The starting design is a 63-residue minibinder against an ArsR-family transcriptional regulator from Bacilli.

Target sequence: MTLEQKNDLQRVKIFNALADEKRINIIRILSQQENCPRCTDIGRSLGISKSNGSYHLKILSDAQLVTIKREGVTKYVSLNTEMFKQYLPGFLATL

Starting design: SAAELKILVKVLKKMAKGLLEGKPRKAPAEVLDIFAEARKKNEILPDAEAVMLKFFNERMGVN

Predicted structure:
Amino acid sequence: MTLEQKNDLQRVKIFNALADEKRINIIRILSQQENCPRCTDIGRSLGISKSNGSYHLKILSDAQLVTIKREGVTKYVSLNTEMFKQYLPGFLATL
Amino acid sequence: SAAELKILVKVLKKMAKGLLEGKPRKAPAEVLDIFAEARKKNEILPDAEAVMLKFFNERMGVN
């Protein structure tokens, strides 16, 4: 498998992860903040249930677009800007 | 805008399908149709359209 074929598979994963209005709005929220909000704060901002918010964040994390870090009982979310720079240059600026 | 968001989602789905089918350069007609319809209705910002088209071209290695 060539490097270009591996990059295409990662692009498919990224595109499928972003092909949802709620997940794009999660990325927009994260791109506008300097801190790492709690996973529950993301759900509240979108007016969605805790389980629905976790579902969407898992999809984004599996595509490596966000990083979820646990500190004690709390989970925080940060945007993986390097993945956007590498696979979708300029995409975040359009949000 | 909500309209732009829907267009972006539709384009991302078409781009993913094209790449998965192993013909990443085949998708331009379907994506171009989506953008043309959206431009006709003033439902997409030119910057968002330009970014997606540029990404597709850079993926193909074409200037």
């Amino acid at each position: 498998m060539t490097l270009e074929q591996k990059n295409d598979l990662q692009r498919v994963k990224i595109f499928n992860a972003l092909a949802d209005e709620k997940r794009i709005n999660i990325i927009r929220i994260l791109s506008q903040q300097e801190n790492c909000p709690r996973c529950t704060d993301i759900g509240r901002s979108l007016g969605i249930s805790k389980s629905n918010g976790s579902y969407h964040l898992k999809i984004l994390s599996d595509a490596q677009l966000v990083t979820i870090k646990r500190e004690g009982v709390t989970k925080y979310v940060s945007l993986n800007t390097e993945m956007f720079k590498q696979y979708l240059p300029g995409f975040l600026a359009t949000l | 805008s909500a309209a732009e968001l829907k267009i972006l989602v539709k384009v991302l789905k078409k781009m993913a399908k094209g790449l998965l089918e192993g013909k990443p350069r085949k998708a331009p007609a379907e994506v171009l149709d989506i953008f043309a319809e959206a431009r006709k209705k003033n439902e997409i910002l030119p910057d968002a359209e330009a970014v997606m088209l540029k990404f597709f071209n850079e993926r193909m290695g074409v200037n």

Every structure and every effect on binding described here comes from computation, not measurement.

The binder's first helix supplies most of the interface. Its Leu5, Lys6, Leu8 and Val9 sit around target Glu21 and Ile24, while its Leu12, Met15, Ala16 and Leu19 gather around target Phe15. The third helix adds Val51 and Phe55, which reach the target stretch from Tyr87 to Thr94, and Arg59, which forms a salt bridge with target Asp8. Each candidate makes one replacement in the parent, meaning the best binder so far, and is compared with it.

## Candidate 1: Ala16→Trp

Binder Ala16 rests against target Phe15. With tryptophan here, predicted binding gets far worse. No reliable pose emerges, so the reason is an inference: a site that suits a methyl group probably has no room for an indole ring.

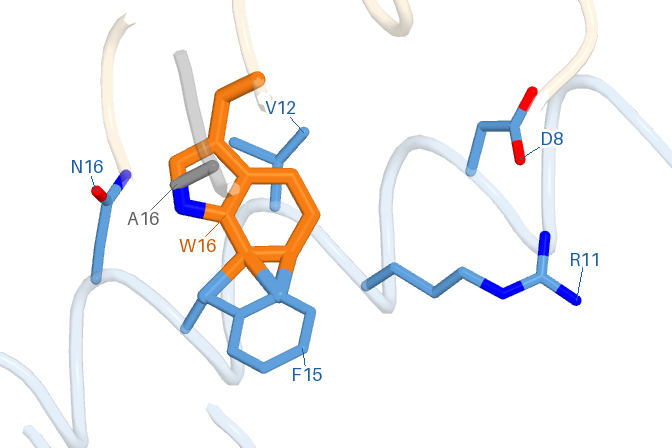
Ala16→Trp, with the old side chain gray, the new one orange and target residues including Val12, Phe15 and Asn16 blue. In every panel, a dashed line is a polar contact in that particular model; only those that persist from model to model count as bonds in the text.

## Candidate 2: Leu20→Glu

Binder Leu20, late in the first helix, touches target Val12. In the glutamate variant, predicted recognition of the target is about equal to the parent's. Glu20 keeps that contact and adds a hydrogen bond to target Asn16, perhaps just repaying the cost of drawing a charge away from water. The parent stays.

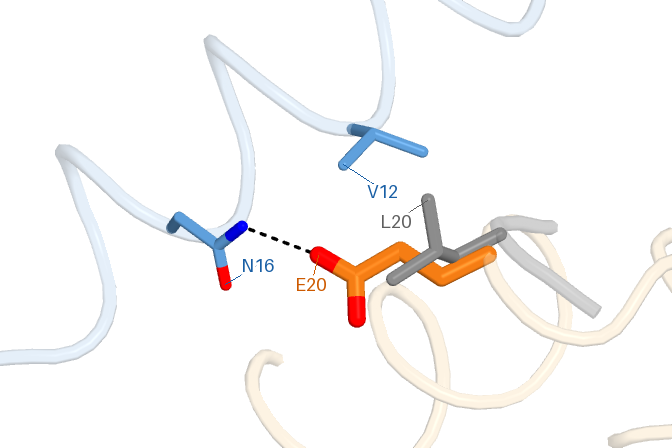
Leu20→Glu beside target Val12 and Asn16.

## Candidate 3: Leu12→Tyr

Binder Leu12, midway along the first helix, sits against target Phe15, Leu18 and Ala19. Here tyrosine sharply lowers predicted binding. The complex cannot be modelled with confidence; a larger ring with a polar hydroxyl probably suits this hydrophobic patch poorly.

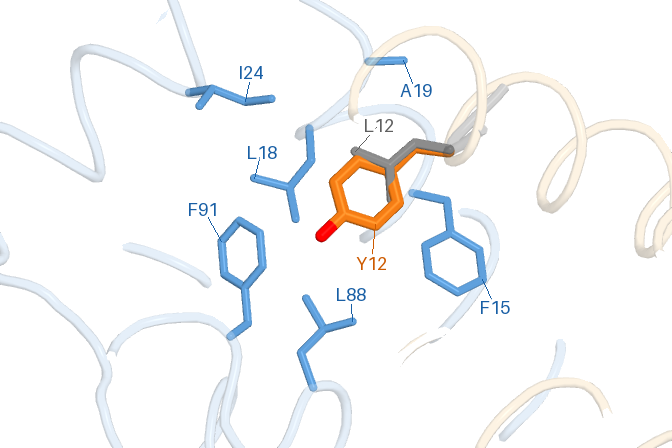
Leu12→Tyr among target Phe15, Leu18, Ala19 and Phe91.

## Candidate 4: Pro24→Phe

Pro24, in the binder's second helix, makes no consistent contact with the target. According to the prediction, phenylalanine makes the binder about as good at holding the target as before. The ring finds no lasting partner either, which likely explains the result, and proline stays.

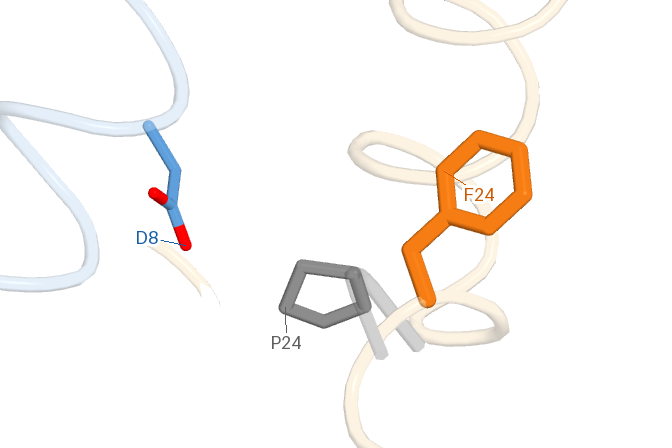
Pro24→Phe, shown with target Asp8.

## Candidate 5: Ala16→Glu

This replacement puts a charge where binder Ala16 meets target Phe15. The calculations indicate that it strongly disfavors complex formation, and they yield no dependable pose. Glutamate and tryptophan differ chemically but both outsize alanine, which suggests limited space, with charge burial a possible extra cost.

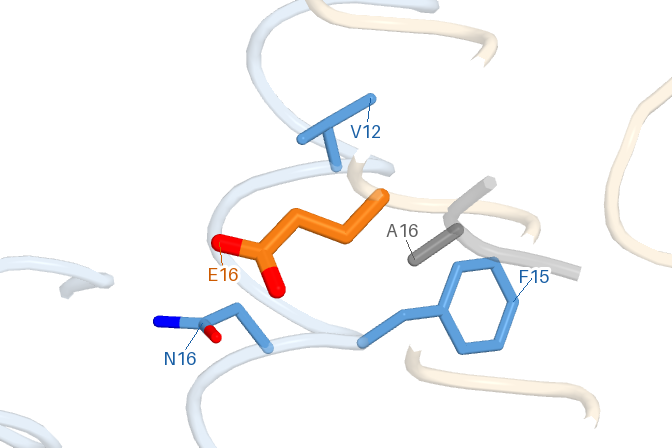
Ala16→Glu near target Val12, Phe15 and Asn16.

## Candidate 6: Leu5→Thr

Binder Leu5, early in the first helix, lies against target Glu21 and Ile24. The computed verdict on threonine is that it stabilizes binding, and this candidate becomes the parent. Thr5 keeps both contacts and adds a hydrogen bond to target Arg28. A small side chain offering both a methyl and a hydroxyl plausibly suits this partly charged surface better than leucine.

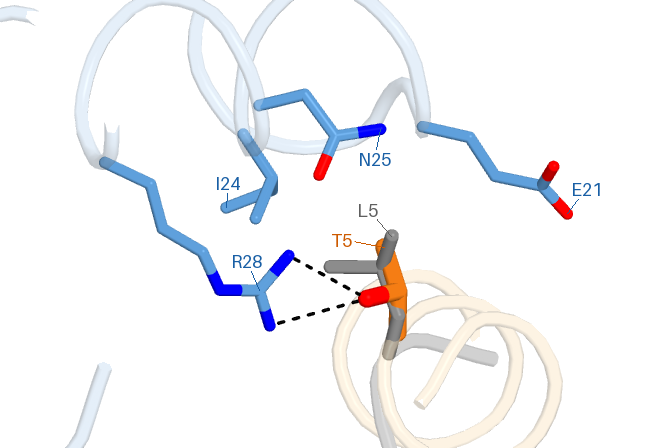
Leu5→Thr with target Glu21, Ile24, Asn25 and Arg28.

## Candidate 7: Val51→Lys

In the new parent, binder Val51 touches target Thr94. With lysine in its place, predicted binding stays about where it was. Lys51 also touches Thr94, possibly through the hydrocarbon part of its side chain. The parent keeps valine.

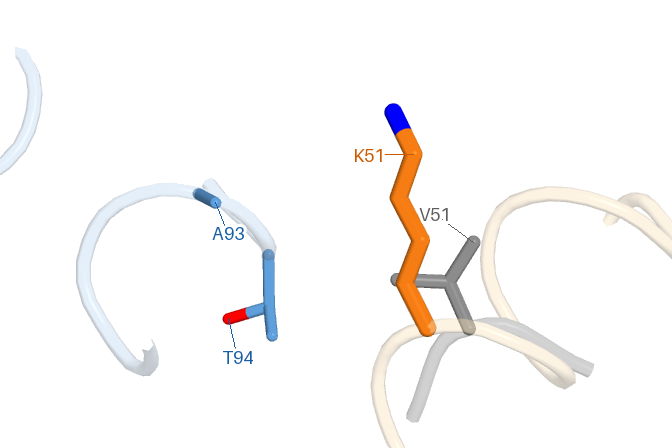
Val51→Lys beside target Ala93 and Thr94.

## Candidate 8: Arg59→Leu

In this parent, binder Arg59 lies against target Pro89, without the salt bridge seen in the starting design. In the leucine variant, modelled recognition roughly matches the parent's. Leu59 meets target Phe15 and Leu88 instead, while binder Leu12 gains target Phe91 and binder Met52 gains target Thr94. The added packing brings no clear advantage, and the replacement is not kept.

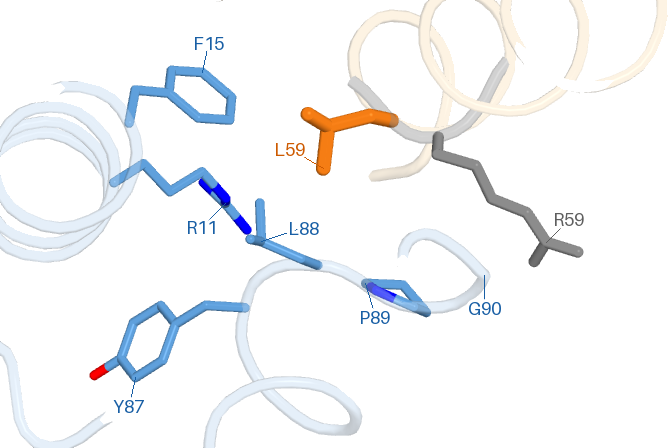
Arg59→Leu with target Phe15, Leu88 and Pro89.

## Candidate 9: Lys6→Tyr

Binder Lys6 leans on target Glu21, its salt-bridge partner in the starting design. Here tyrosine greatly lowers computed binding and leaves no trustworthy pose. Losing a positive charge beside an acidic residue may be responsible, as may the bulk of a rigid ring.

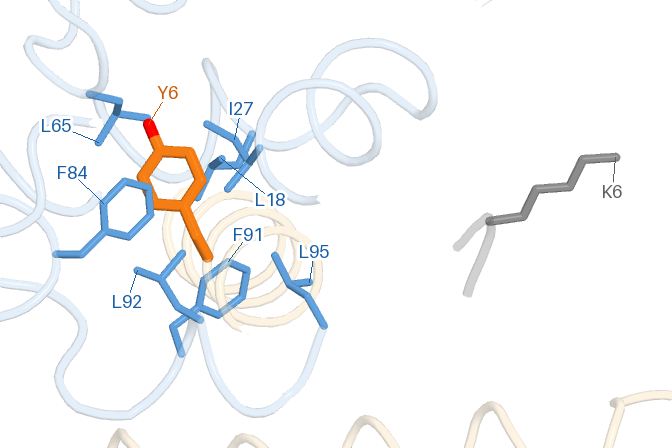
Lys6→Tyr, with the variant laid onto the earlier design's pose and target residues including Leu18, Ile27 and Phe91 drawn.

## Candidate 10: Leu12→Tyr with Thr5

Tyrosine is now tried in the Thr5 parent, where binder Leu12 still touches target Phe15, Leu18 and Ala19. According to the prediction, it makes the binder worse at holding the target. Tyr12 keeps those neighbors and reaches target Leu88 and Phe91, while binder Val51 gains target Gly90 and binder Phe55 gains target Phe15. These gains do not explain the decline; crowding or a buried hydroxyl might.

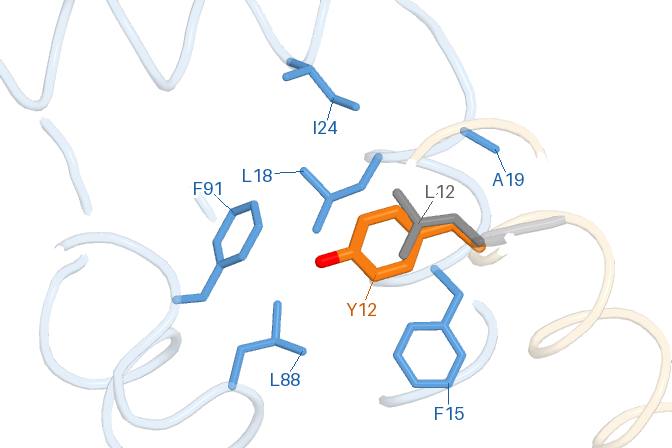
Leu12→Tyr among target Phe15, Leu18, Ala19, Leu88 and Phe91.

## Candidate 11: Arg59→Thr

Binder Arg59, next to target Pro89, gives way to a short, uncharged side chain. The calculations indicate that this favors complex formation, and Thr59 joins Thr5 in the parent. It touches target Phe15 and hydrogen-bonds to the backbone of Pro89. Binder Val51, Met52 and Glu58 also gain contacts with target Ala93, Thr94 and Pro89, respectively, suggesting a better-seated third helix. Reaching Phe15 is unlikely to be the whole reason, since leucine does that too.

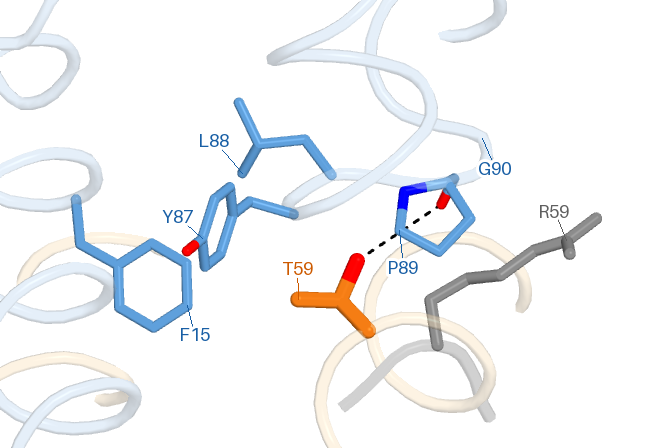
Arg59→Thr with target Phe15 and the stretch from Tyr87 to Gly90.

## Candidate 12: Leu8→Met

Binder Leu8 contacts target Ile24 and Phe91. The computed verdict on methionine is roughly neutral. Met8 holds both contacts and extends to target Thr94, so the site seems to accept either hydrophobic chain. Leucine stays.

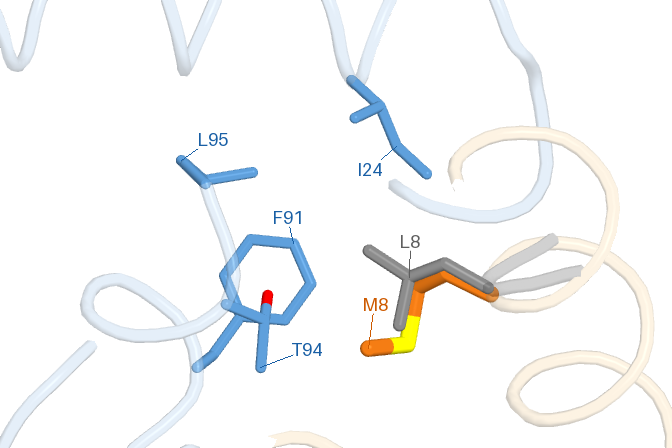
Leu8→Met among target Ile24, Phe91, Thr94 and Leu95.

## Candidate 13: Leu12→Ile

Binder Leu12 now touches target Phe91 as well as Phe15, Leu18 and Ala19. With isoleucine, predicted binding gets worse. Ile12 loses Phe91 and binder Thr59 loses its hydrogen bond, although binder Leu8 gains target Thr94. Isoleucine matches leucine in size but branches nearer the backbone, so shape appears to matter here.

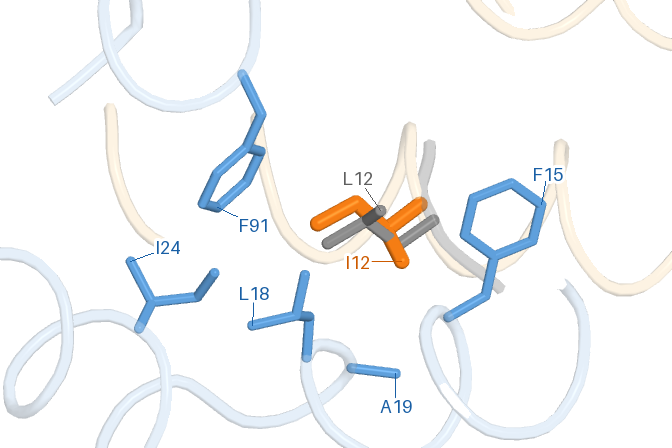
Leu12→Ile with target Phe15, Leu18, Ala19 and Phe91.

## Candidate 14: Glu58→Asp

Binder Glu58 lies against Pro89 in a target loop. In the aspartate variant, predicted recognition is about the same as the parent's, and glutamate stays. The shorter acid still reaches Pro89. Binder Thr59 loses its hydrogen bond to that residue's backbone, which suggests the bond is dispensable.

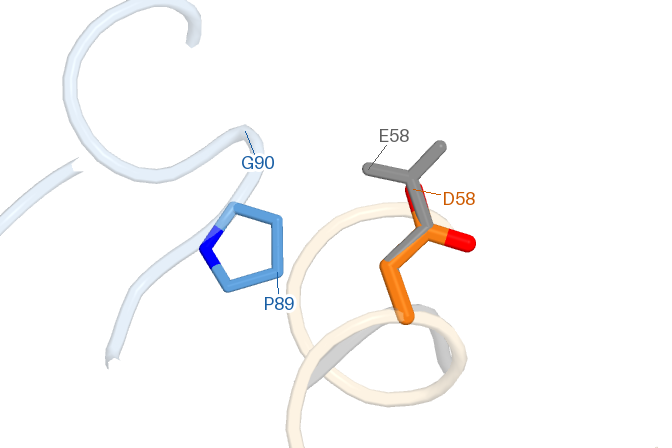
Glu58→Asp beside target Pro89 and Gly90.

## Candidate 15: Met52→Leu

Met52, in the binder's third helix, touches target Thr94. Here leucine lowers modelled binding. Leu52 has no persistent target contact, binder Val51 loses target Ala93, and binder Phe55 loses target Gly90 and Thr94. Methionine's longer, flexible chain probably helps hold this helix against the target.

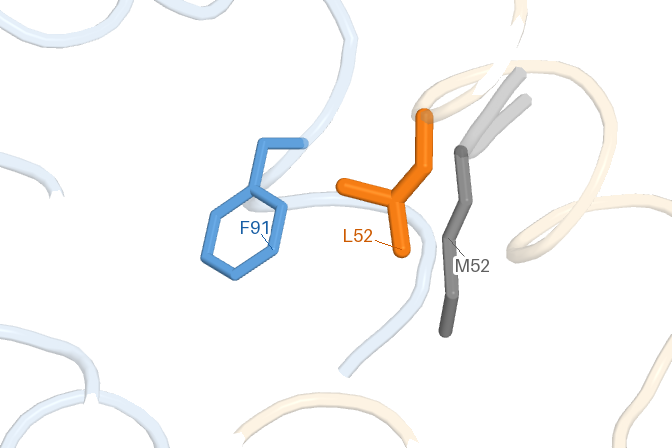
Met52→Leu, with the old binder laid onto the new pose and target Phe91 drawn.

## Candidate 16: Val51→Lys with Thr5 and Thr59

Binder Val51 now contacts both Ala93 and Thr94 of the target. According to the prediction, lysine makes the binder better at holding the target, and it is kept. Lys51 touches only Thr94, binder Phe55 loses that residue, and binder Thr59 loses its hydrogen bond, so the contacts do not explain the gain. The same replacement is neutral alongside Arg59, suggesting that its effect depends on position 59.

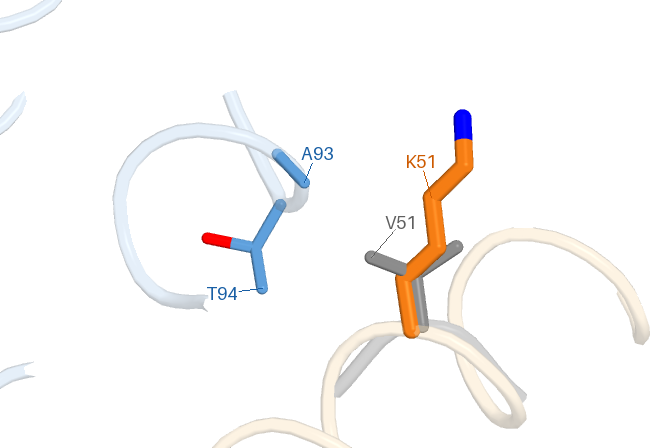
Val51→Lys with target Ala93 and Thr94.

## The best design and what the target favors

The best design is Leu5→Thr/Val51→Lys/Arg59→Thr. Its interface is modelled with confidence, and its predicted binding is far better than the starting design's.

Final sequence: SAAETKILVKVLKKMAKGLLEGKPRKAPAEVLDIFAEARKKNEILPDAEAKMLKFFNETMGVN

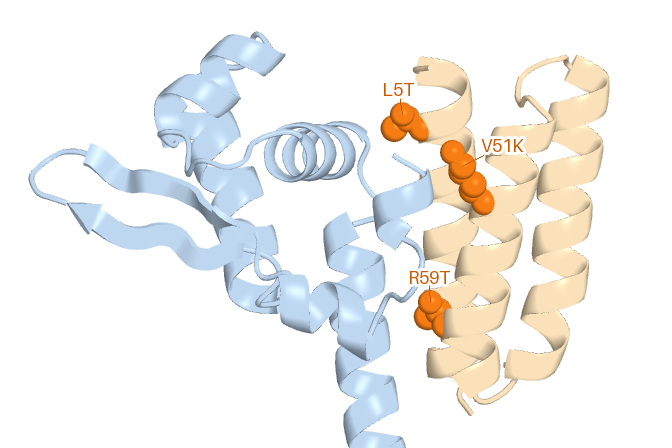
The whole final complex, with the target pale blue, the binder pale orange and the side chains that differ from the start as orange spheres.

The predictions favor a closely fitted hydrophobic face on the first helix, covering target Phe15, Leu18, Ala19, Ile24 and Phe91. On the binder, they prefer leucine at 12 and the small alanine at 16, and accept leucine or methionine at 8. Near target Glu21 and Arg28, they favor a hydrogen-bonding threonine at binder position 5 and lysine at 6. Binder Val9, Lys13, Met15, Leu19, Phe55 and Met60 also line the final interface, but their alternatives are untested.

On the third helix, the predictions favor methionine at 52 and threonine at 59, and with that threonine present, lysine at 51. Binder positions 20, 24 and 58 each tolerate the one replacement tried. The calculations argue against bulk or negative charge at 16, tyrosine at 6 or 12, isoleucine at 12 and leucine at 52, and against choosing a side chain merely because it adds contacts.